# Tuning a nanobody against a bacterial acylphosphatase

The target is a bacterial acylphosphatase: METMHLLISGKVQGVFFRETSRRLAEKLHINGWIKNCADGKVEAVVTGDKSEVEQFIEFCKTGPERAFVEKVEVSKREKTDFKKFEVIRNH

The starting binder is a nanobody: QVQLQESGGGLVQAGGSLRLSCTTSGFTSLNVYLSWFRQAPGEEREFVGAIMRIGGITDYADSVKGRFTISRDNAKNTFYLQMNSLKTEDTAVYYCAALEKKPGYPSYGPGDYYWGQGTQVTVSS

Structure prediction before any mutation:
């Protein structure tokens, strides 16, 4: 189990990034959160088994069908257990 | 360079089942959307369903939900359309299609899909 922080840049809001990521996280048994940032980026923190987290990161590099991902910044975080994968809104 | 080939079409009685296969090759990315479309005579091509290669997330047209299932076998580079409870209105040519998402490429539209040649499914009453 490991926890990773992702900052995703590009045309990544308004393209179902958060919802597709939530559905993928459910399939991969990943918990954490994802949100839209005021600067137009998408931010996520994910906890899961190493191979599943790697798959999630690979998805984020290109995103959903209509997304255009310019950059994914990945950093390791102190292991954090989450109860579910949450889409954060109103921020 | 991406190639898709359908197989498994044929004649089946209403209420019956049929499984279509689509063999794929030539992808360079893991983020591939694999889709089934169908076209009846005199109609426009209609989306049936899709599966993301990463994670296996599926989506279906309302007309086939609960009756059709898409699955994949990544080791064989093949994805499938299992069609159950077939109706005469399911009669069509079925096409498999793929959209390959690559880093650094802009928005995708229908012209960016790779298409198979199609396989006929005929459902008799």
């Amino acid at each position: 189990m490991e926890t990773m922080h992702l900052l995703i840049s590009g045309k990544v809001q308004g393209v179902f990034f958060r919802e597709t990521s939530r559905r993928l996280a459910e399939k991969l048994h990943i918990n954490g959160w994802i949100k839209n940032c005021a600067d137009g980026k998408v931010e996520a923190v994910v906890t899961g088994d190493k191979s599943e987290v790697e798959q999630f990161i690979e998805f984020c590099k290109t995103g959903p069908e209509r997304a255009f991902v310019e950059k994914v910044e990945v950093s390791k975080r102190e292991k954090t257990d989450f109860k579910k994968f949450e889409v954060i809104r109103n921020h | 360079q991406v190639q898709l080939q359908e197989s498994g079409g044929g004649l089946v009685q209403a209420g019956g089942s049929l499984r279509l296969s689509c063999t794929t090759s030539g992808f360079t990315s893991l983020n591939v959307y694999l889709s089934w479309f169908r076209q009846a005579p005199g109609e426009e091509r209609e989306f049936v369903g899709a599966i993301m290669r990463i994670g296996g997330i599926t989506d279906y047209a309302d007309s086939v939900k609960g009756r059709f299932t898409i699955s994949r076998d990544n080791a064989k580079n093949t994805f499938y359309l299992q069609m159950n409870s077939l109706k005469t209105e399911d009669t069509a040519v079925y096409y498999c299609a793929a959209l390959e998402k690559k880093p650094g490429y802009p928005s995708y539209g229908p012209g960016d899909y790779y298409w198979g040649q199609g396989t006929q499914v005929t459902v008799s009453s």

The target site includes two helical stretches, T20 to K27 and Q55 to T62, a loop from G63 to A67, and the strand residues K11 and F68 to V72. It offers charged side chains, hydrophobic surfaces and backbone groups that can form hydrogen bonds.

All structures and binding effects here are computed, and none is measured. Residues are numbered sequentially along each chain, without an antibody numbering scheme. Each step changes the template, meaning the best nanobody so far, in its binding loops CDR1, CDR2 or CDR3. The first template is the starting design, which cannot be placed reliably on the target.

## Step 1: I54L, Y105R and Y108R

Problem: What happens when I54L rebranches a CDR2 side chain while Y105R and Y108R put positive charges in CDR3?

Solution: Predicted binding stays about the same, and the template is kept. Neither design has a dependable pose, so there are no contacts to interpret.

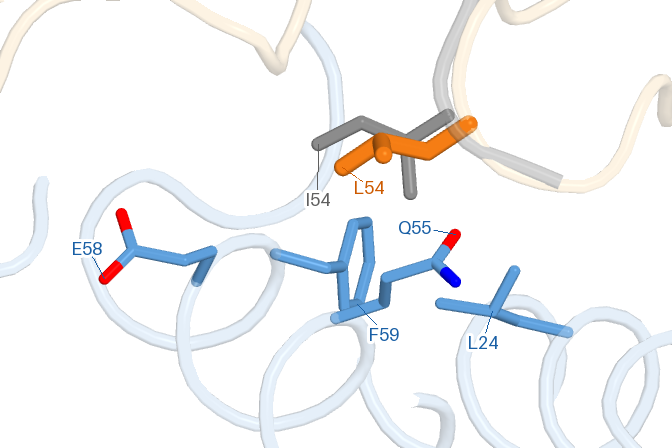
I54L is shown with target L24, Q55, E58 and F59, with the old side chain gray, the new one orange and the target's residues blue. These views use one predicted model apiece and draw its polar contacts as dashes; the discussion ignores those that don't recur across predictions.

## Step 2: L30S and I54L

Problem: How does I54L fare alongside L30S, which makes a CDR1 residue small and polar?

Solution: The pair is predicted to impair binding and is dropped. Losing hydrophobic surface at position 30 may matter, but no reliable pose supports that guess.

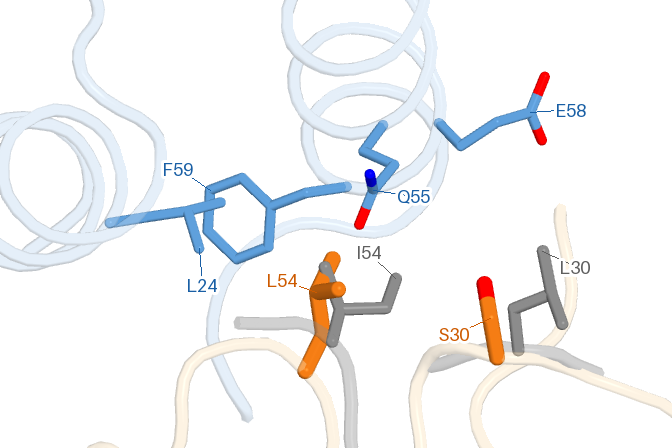
I54L and L30S appear with target L24, Q55, E58 and F59.

## Step 3: Y33F and S107A

Problem: Y33F in CDR1 and S107A in CDR3 each remove a hydroxyl group. What follows?

Solution: Computed binding hardly moves, so the template stands. The nanobody's placement remains uncertain, which leaves the role of either hydroxyl open.

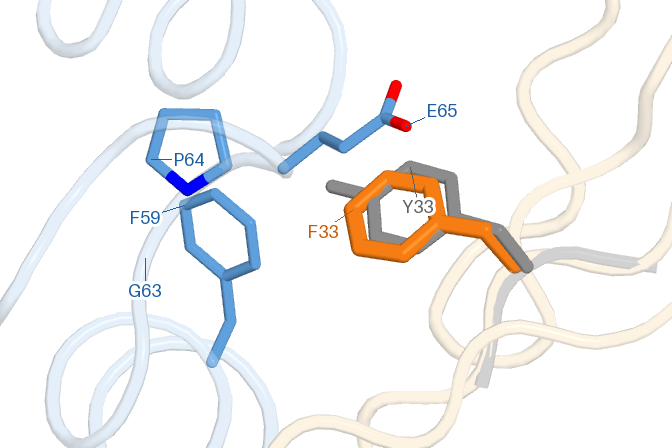
Y33F appears with target F59, G63, P64 and E65.

## Step 4: P103M

Problem: What does P103M do by trading a rigid CDR3 proline for a long, flexible methionine?

Solution: It is predicted to improve binding, and this design becomes the template. A credible pose emerges, with binder M103 resting against target K61, V69, E70 and K71. Methionine plausibly fits the valine and the hydrocarbon stems of the charged residues. Removing proline may also free the loop's backbone.

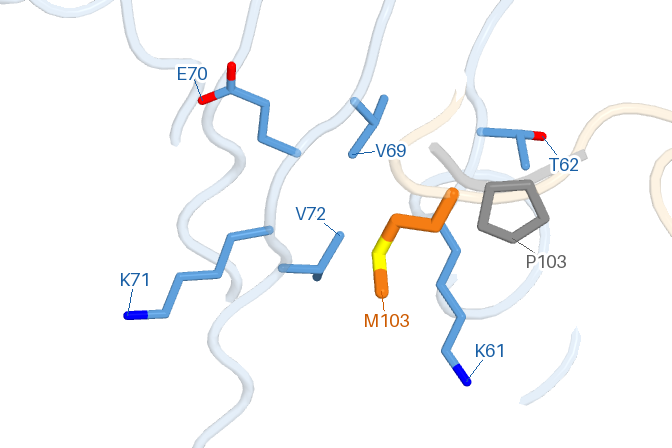
P103M is drawn with target K61, T62 and V69 to V72.

## Step 5: M103A

Problem: What happens when M103A trims the same side chain to a methyl group?

Solution: The modelled interaction gets much weaker, so M103 stays. Alanine is too short to cover the patch that methionine reaches, and the pose becomes uncertain again. Since alanine also lacks proline's ring, the earlier gain probably depends on side-chain reach more than on backbone freedom alone.

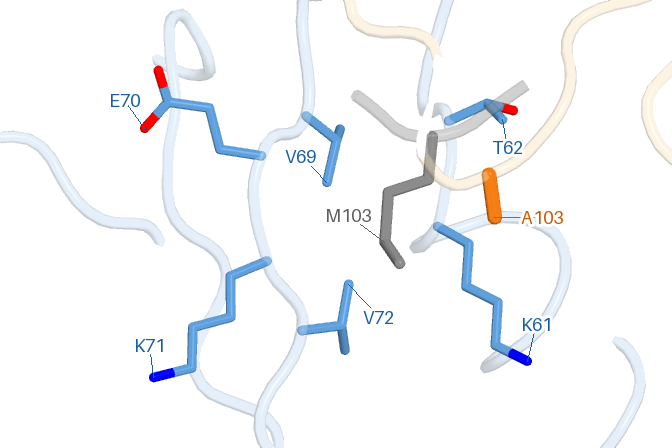
M103A is overlaid on the template's pose, with target K61, T62 and V69 to V72.

## Step 6: Y33N, G55Y and G104A

Problem: Y33N shrinks a CDR1 residue, while G55Y in CDR2 and G104A in CDR3 add side chains. How does binding respond?

Solution: The variant is predicted to bind far worse and is set aside. In the template, binder Y33 lies against target P64 and E65 and hydrogen-bonds to the G63 backbone. Binder G55 grazes target L24 and K27, and binder G104 pairs backbone to backbone with target V69. The variant has no reliable pose, and any of the three changes could be responsible.

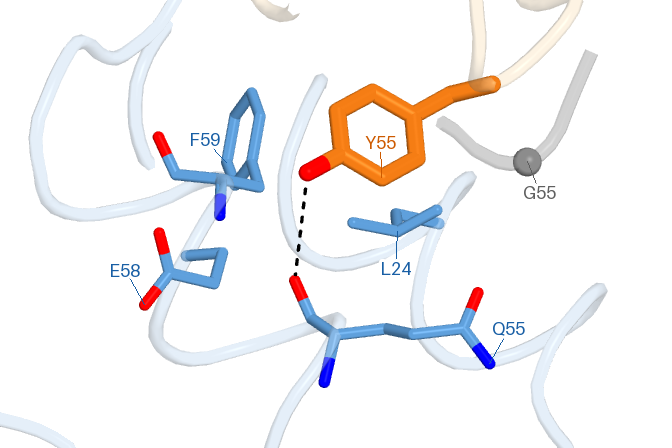
G55Y is shown with target L24, Q55, E58 and F59.

## Step 7: D112T

Problem: Does removing a negative charge from CDR3 through D112T matter?

Solution: Predicted binding is essentially unchanged, and D112 is retained. Neither side chain holds a steady contact with the target. Binder N31 switches its hydrogen bond from the backbone of target E58 to that of G63, with no evident net effect.

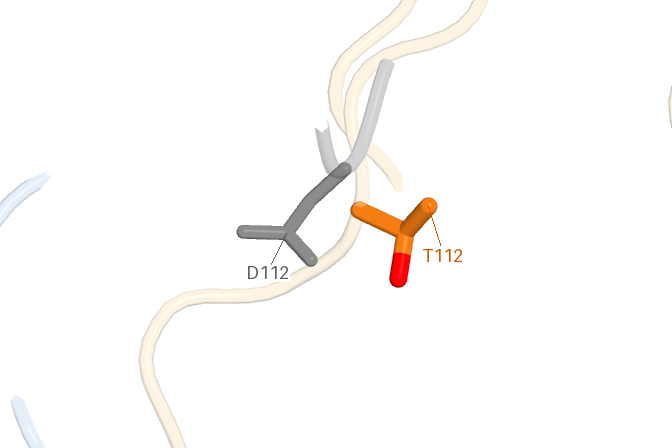
D112T is shown with no target residue near enough to draw.

## Step 8: Y33D, I57V and G104D

Problem: What results when Y33D and G104D add acids to CDR1 and CDR3, and I57V shortens a CDR2 side chain?

Solution: Computed binding goes down sharply, and the template is kept. The variant cannot be placed with confidence. Valine offers less surface where binder I57 meets target R23, L24 and K27. The aspartates replace residues that hydrogen-bond to the target's backbone, and they might be repelled by target E65 and E70. These possible causes cannot be separated.

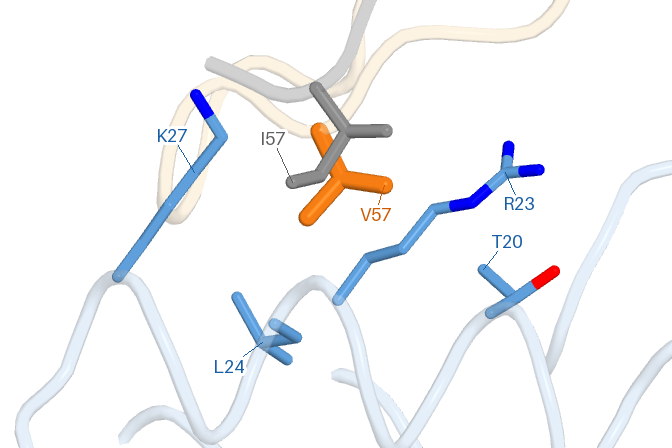
I57V appears with target T20, R23, L24 and K27.

## Step 9: Y33R and L99N

Problem: How does the design fare with a positive charge from Y33R in CDR1 and a polar amide from L99N in CDR3?

Solution: Together they are predicted to weaken binding, and neither is adopted. Binder Y33 and L99 both lean on target E65, and without them the pose is uncertain. Although arginine could pair with glutamate, this spot may prefer aromatic or hydrophobic packing.

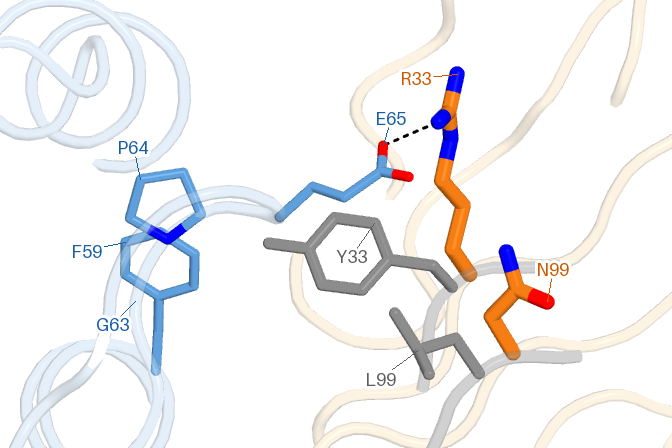
Y33R and L99N are drawn with target F59, G63, P64 and E65.

## Step 10: G109D

Problem: What is the effect of G109D, which puts an acid in place of a CDR3 glycine?

Solution: The modelled interaction is about as strong as before, and the template stays. Position 109 makes no lasting target contact in either form. Binder N31 loses its hydrogen bond to the target E58 backbone, apparently at little cost.

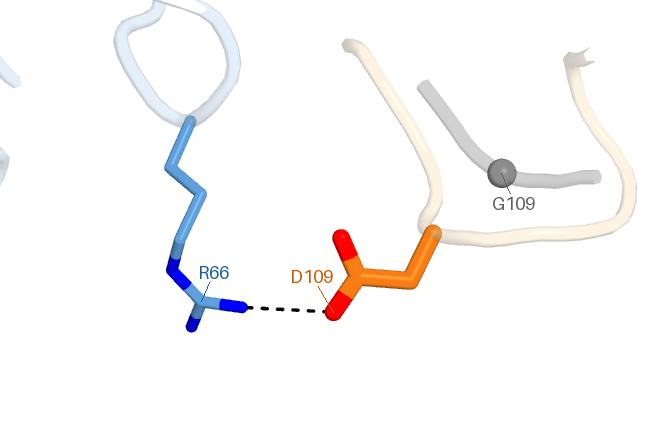
G109D is shown with target R66.

## Step 11: N31S, G104S and Y113T

Problem: N31S in CDR1, with G104S and Y113T in CDR3, installs small hydroxyl-bearing residues. What happens?

Solution: This design is predicted to bind much worse and is discarded. In the template, binder N31 hydrogen-bonds to target T62 and the E58 backbone, binder Y113 to target E65, and binder G104 to the target V69 backbone. The variant has no trustworthy pose. Shorter side chains at 31 and 113 may fall short of their partners, or the loop may need glycine at 104.

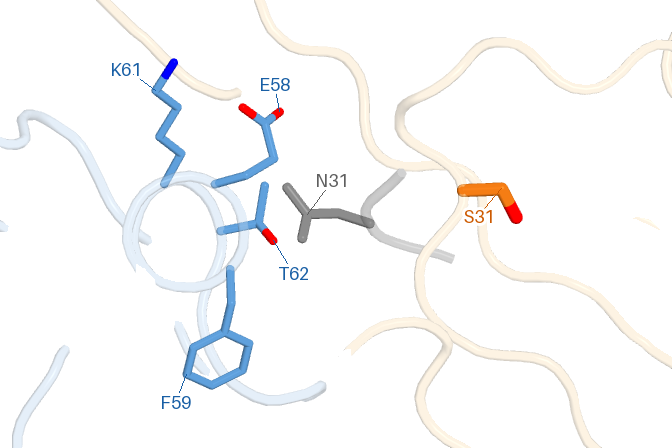
N31S is overlaid on the template's pose, with target E58, F59, K61 and T62.

## Step 12: T58Q

Problem: What does T58Q do by lengthening a polar CDR2 side chain?

Solution: Computed binding holds level, so T58 remains. Either residue hydrogen-bonds to target R23 through its own backbone, which probably explains the tolerance. Elsewhere, binder N31 trades the backbone of target E58 for that of G63, and binder K101 gains contact with target P64.

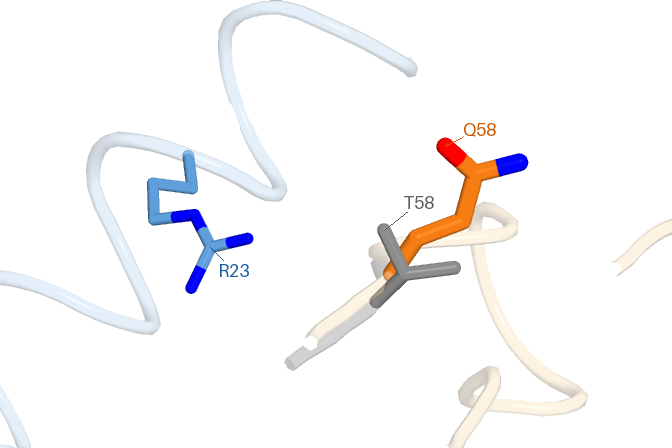
T58Q appears with target R23.

## Step 13: G55Y and M103Q

Problem: How does an aromatic ring from G55Y in CDR2 combine with a polar tip from M103Q in CDR3?

Solution: The variant is predicted to bind about equally well, and the template is unchanged. Binder Y55 settles against target L24, while Q103 keeps only target K61 among methionine's partners. Binder I54 loses target L24, and binder L30 and N31 lose contacts with target E58.

The two changes may offset each other. Still, glutamine's length seems to support a pose where alanine does not, and G55Y alone looks unlikely to explain step 6.

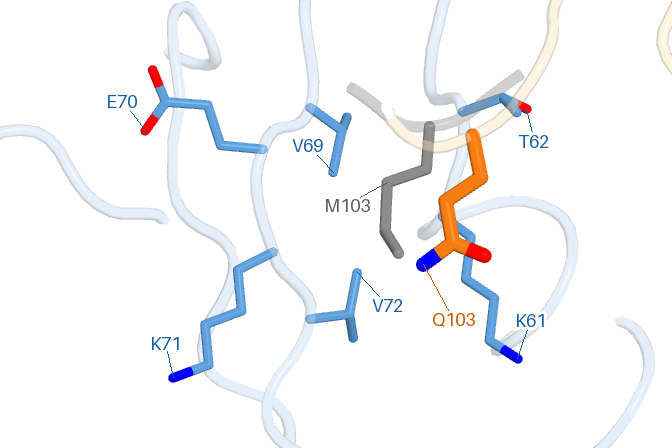
M103Q is drawn with target K61, T62 and V69 to V72.

## Step 14: V32A, Y33H and P110D

Problem: What follows from two smaller CDR1 residues, V32A and Y33H, together with P110D in CDR3?

Solution: The modelled interaction gets stronger, and all three changes enter the template. Like tyrosine, binder H33 rests on target P64 and E65, but it hydrogen-bonds to the backbone of E65 instead of G63. Positions 32 and 110 have no steady target contact before or after, though they could influence loop shape.

The binder also loses I54's contact with target L24 and the bonds from N31 and K101 to the backbones of target E58 and T62, respectively. The contacts do not clearly explain the gain, and no single change can claim it.

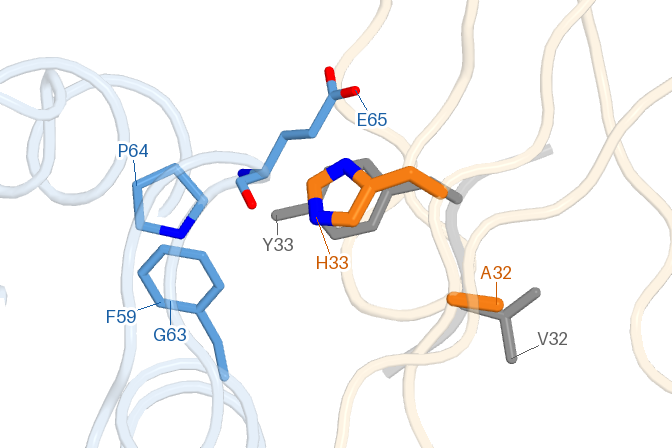
Y33H and V32A appear with target F59, G63, P64 and E65.

## Step 15: Y105R

Problem: What does Y105R do on its own, replacing a CDR3 ring with a charged chain?

Solution: It is predicted to impair binding, so Y105 is kept. Both residues only brush target F68, while binder H33 loses its bond to the target E65 backbone. The cost may therefore be indirect.

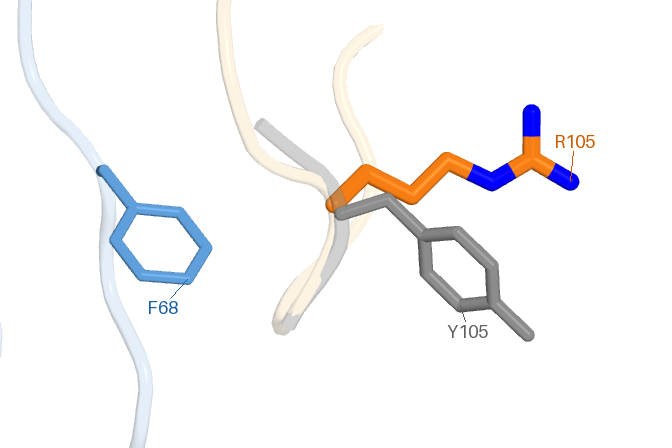
Y105R is shown with target F68.

## Step 16: L30V and H33Y

Problem: In CDR1, L30V shortens a hydrophobic side chain and H33Y restores tyrosine. How does the pair fare?

Solution: Computed binding goes up, making this the new template. Binder V30 only skims target E58, which leucine packs against, and binder Y33 keeps the packing on target E65 without histidine's hydrogen bond or P64 contact. The binder's framework residue R72 also comes near target K27, a like charge. None of this accounts for the improvement, so counting contacts would mislead here.

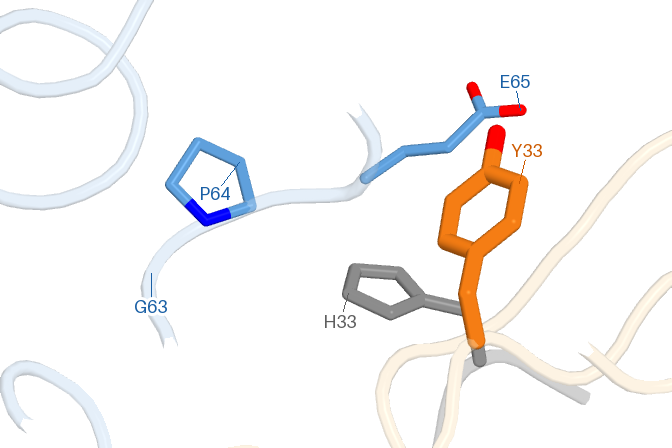
H33Y is drawn with target G63, P64 and E65.

## Step 17: K101S

Problem: What happens when K101S swaps a long, positive CDR3 side chain for a short, neutral one?

Solution: The change is predicted to weaken binding greatly, and K101 stays. The lysine lies along target T62 and E65 and hydrogen-bonds to the backbones of P64, E65 and A67. Its length probably delivers the amino group to the loop's carbonyl oxygens. Serine keeps only the T62 contact. The pose shifts, and binder G55 loses its backbone bond to target K27, while binder R72 moves away from that lysine.

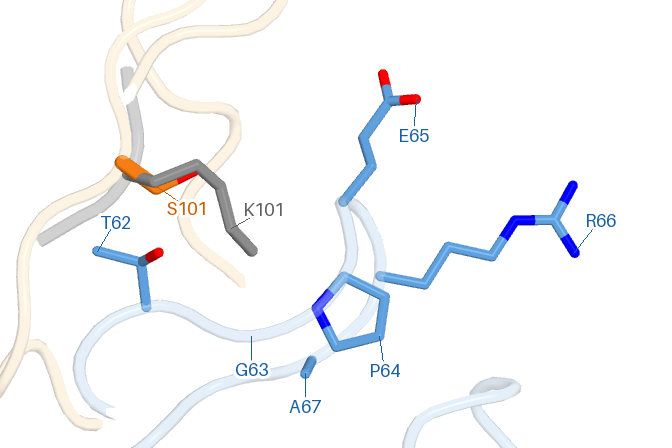
K101S appears with target T62, G63, P64, E65, R66 and A67.

## Step 18: V30I and Y105R

Problem: How does V30I, which adds one carbon in CDR1, combine with Y105R in CDR3?

Solution: The design is predicted to bind far worse, and the template stands. Binder I30 and I57 gain packing on target E58 and K27, respectively, and position 105 still only grazes target F68. However, binder P106 leaves F68, and target K27 loses both its bond to binder G55 and its closeness to binder R72. Step 15 makes Y105R a suspect, but V30I is not tested alone.

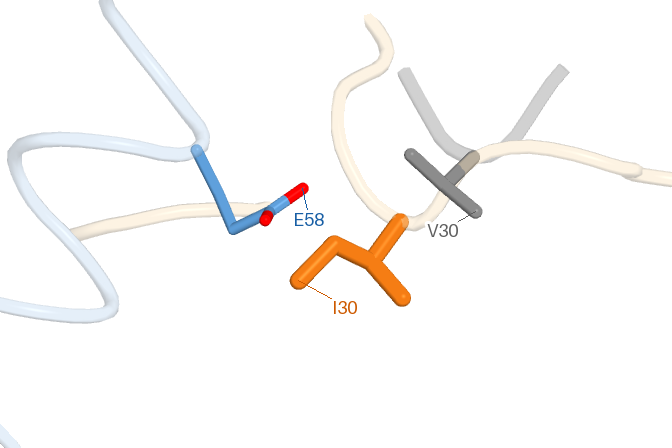
V30I is shown with target E58.

## The final design

The best design is the template from step 16, which is predicted to bind far better than the start. It carries L30V, V32A, P103M and P110D, and its interface is modelled with moderate confidence.

Its sequence is: QVQLQESGGGLVQAGGSLRLSCTTSGFTSVNAYLSWFRQAPGEEREFVGAIMRIGGITDYADSVKGRFTISRDNAKNTFYLQMNSLKTEDTAVYYCAALEKKMGYPSYGDGDYYWGQGTQVTVSS

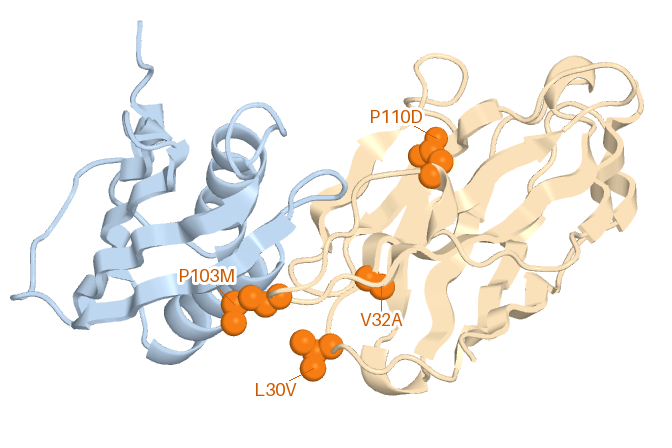
The whole complex shows the target in pale blue and the binder in pale orange, with side chains that differ from the start as orange spheres.

## What this target wants from a binder

The predictions most clearly favor two long CDR3 side chains: lysine at 101 to reach the backbone of the target's P64 to A67 loop, and methionine at 103 to cover target K61 and V69 to K71. Nearby, binder G104 pairs with the target V69 backbone, P106 rests on target F68, and Y113 hydrogen-bonds to target E65.

In CDR1, the favored designs have a ring at 33, tyrosine or histidine, against target E65, and N31 bonded to target T62. In CDR2, the hydrophobic M52, I54 and I57 cover the target's helices. The backbone at binder G55 and G56 bonds to target K27, while the T58 backbone and a salt bridge from D59 hold target R23. Most of these roles rest on the modelled structure rather than on isolated changes.

The predictions argue against short side chains at 101 or 103 and arginine at 105. Replacing G104 or removing the ring at 33 also looks risky, although both are tried only in combination. Single changes at 58, 109 and 112 leave computed binding about where it is.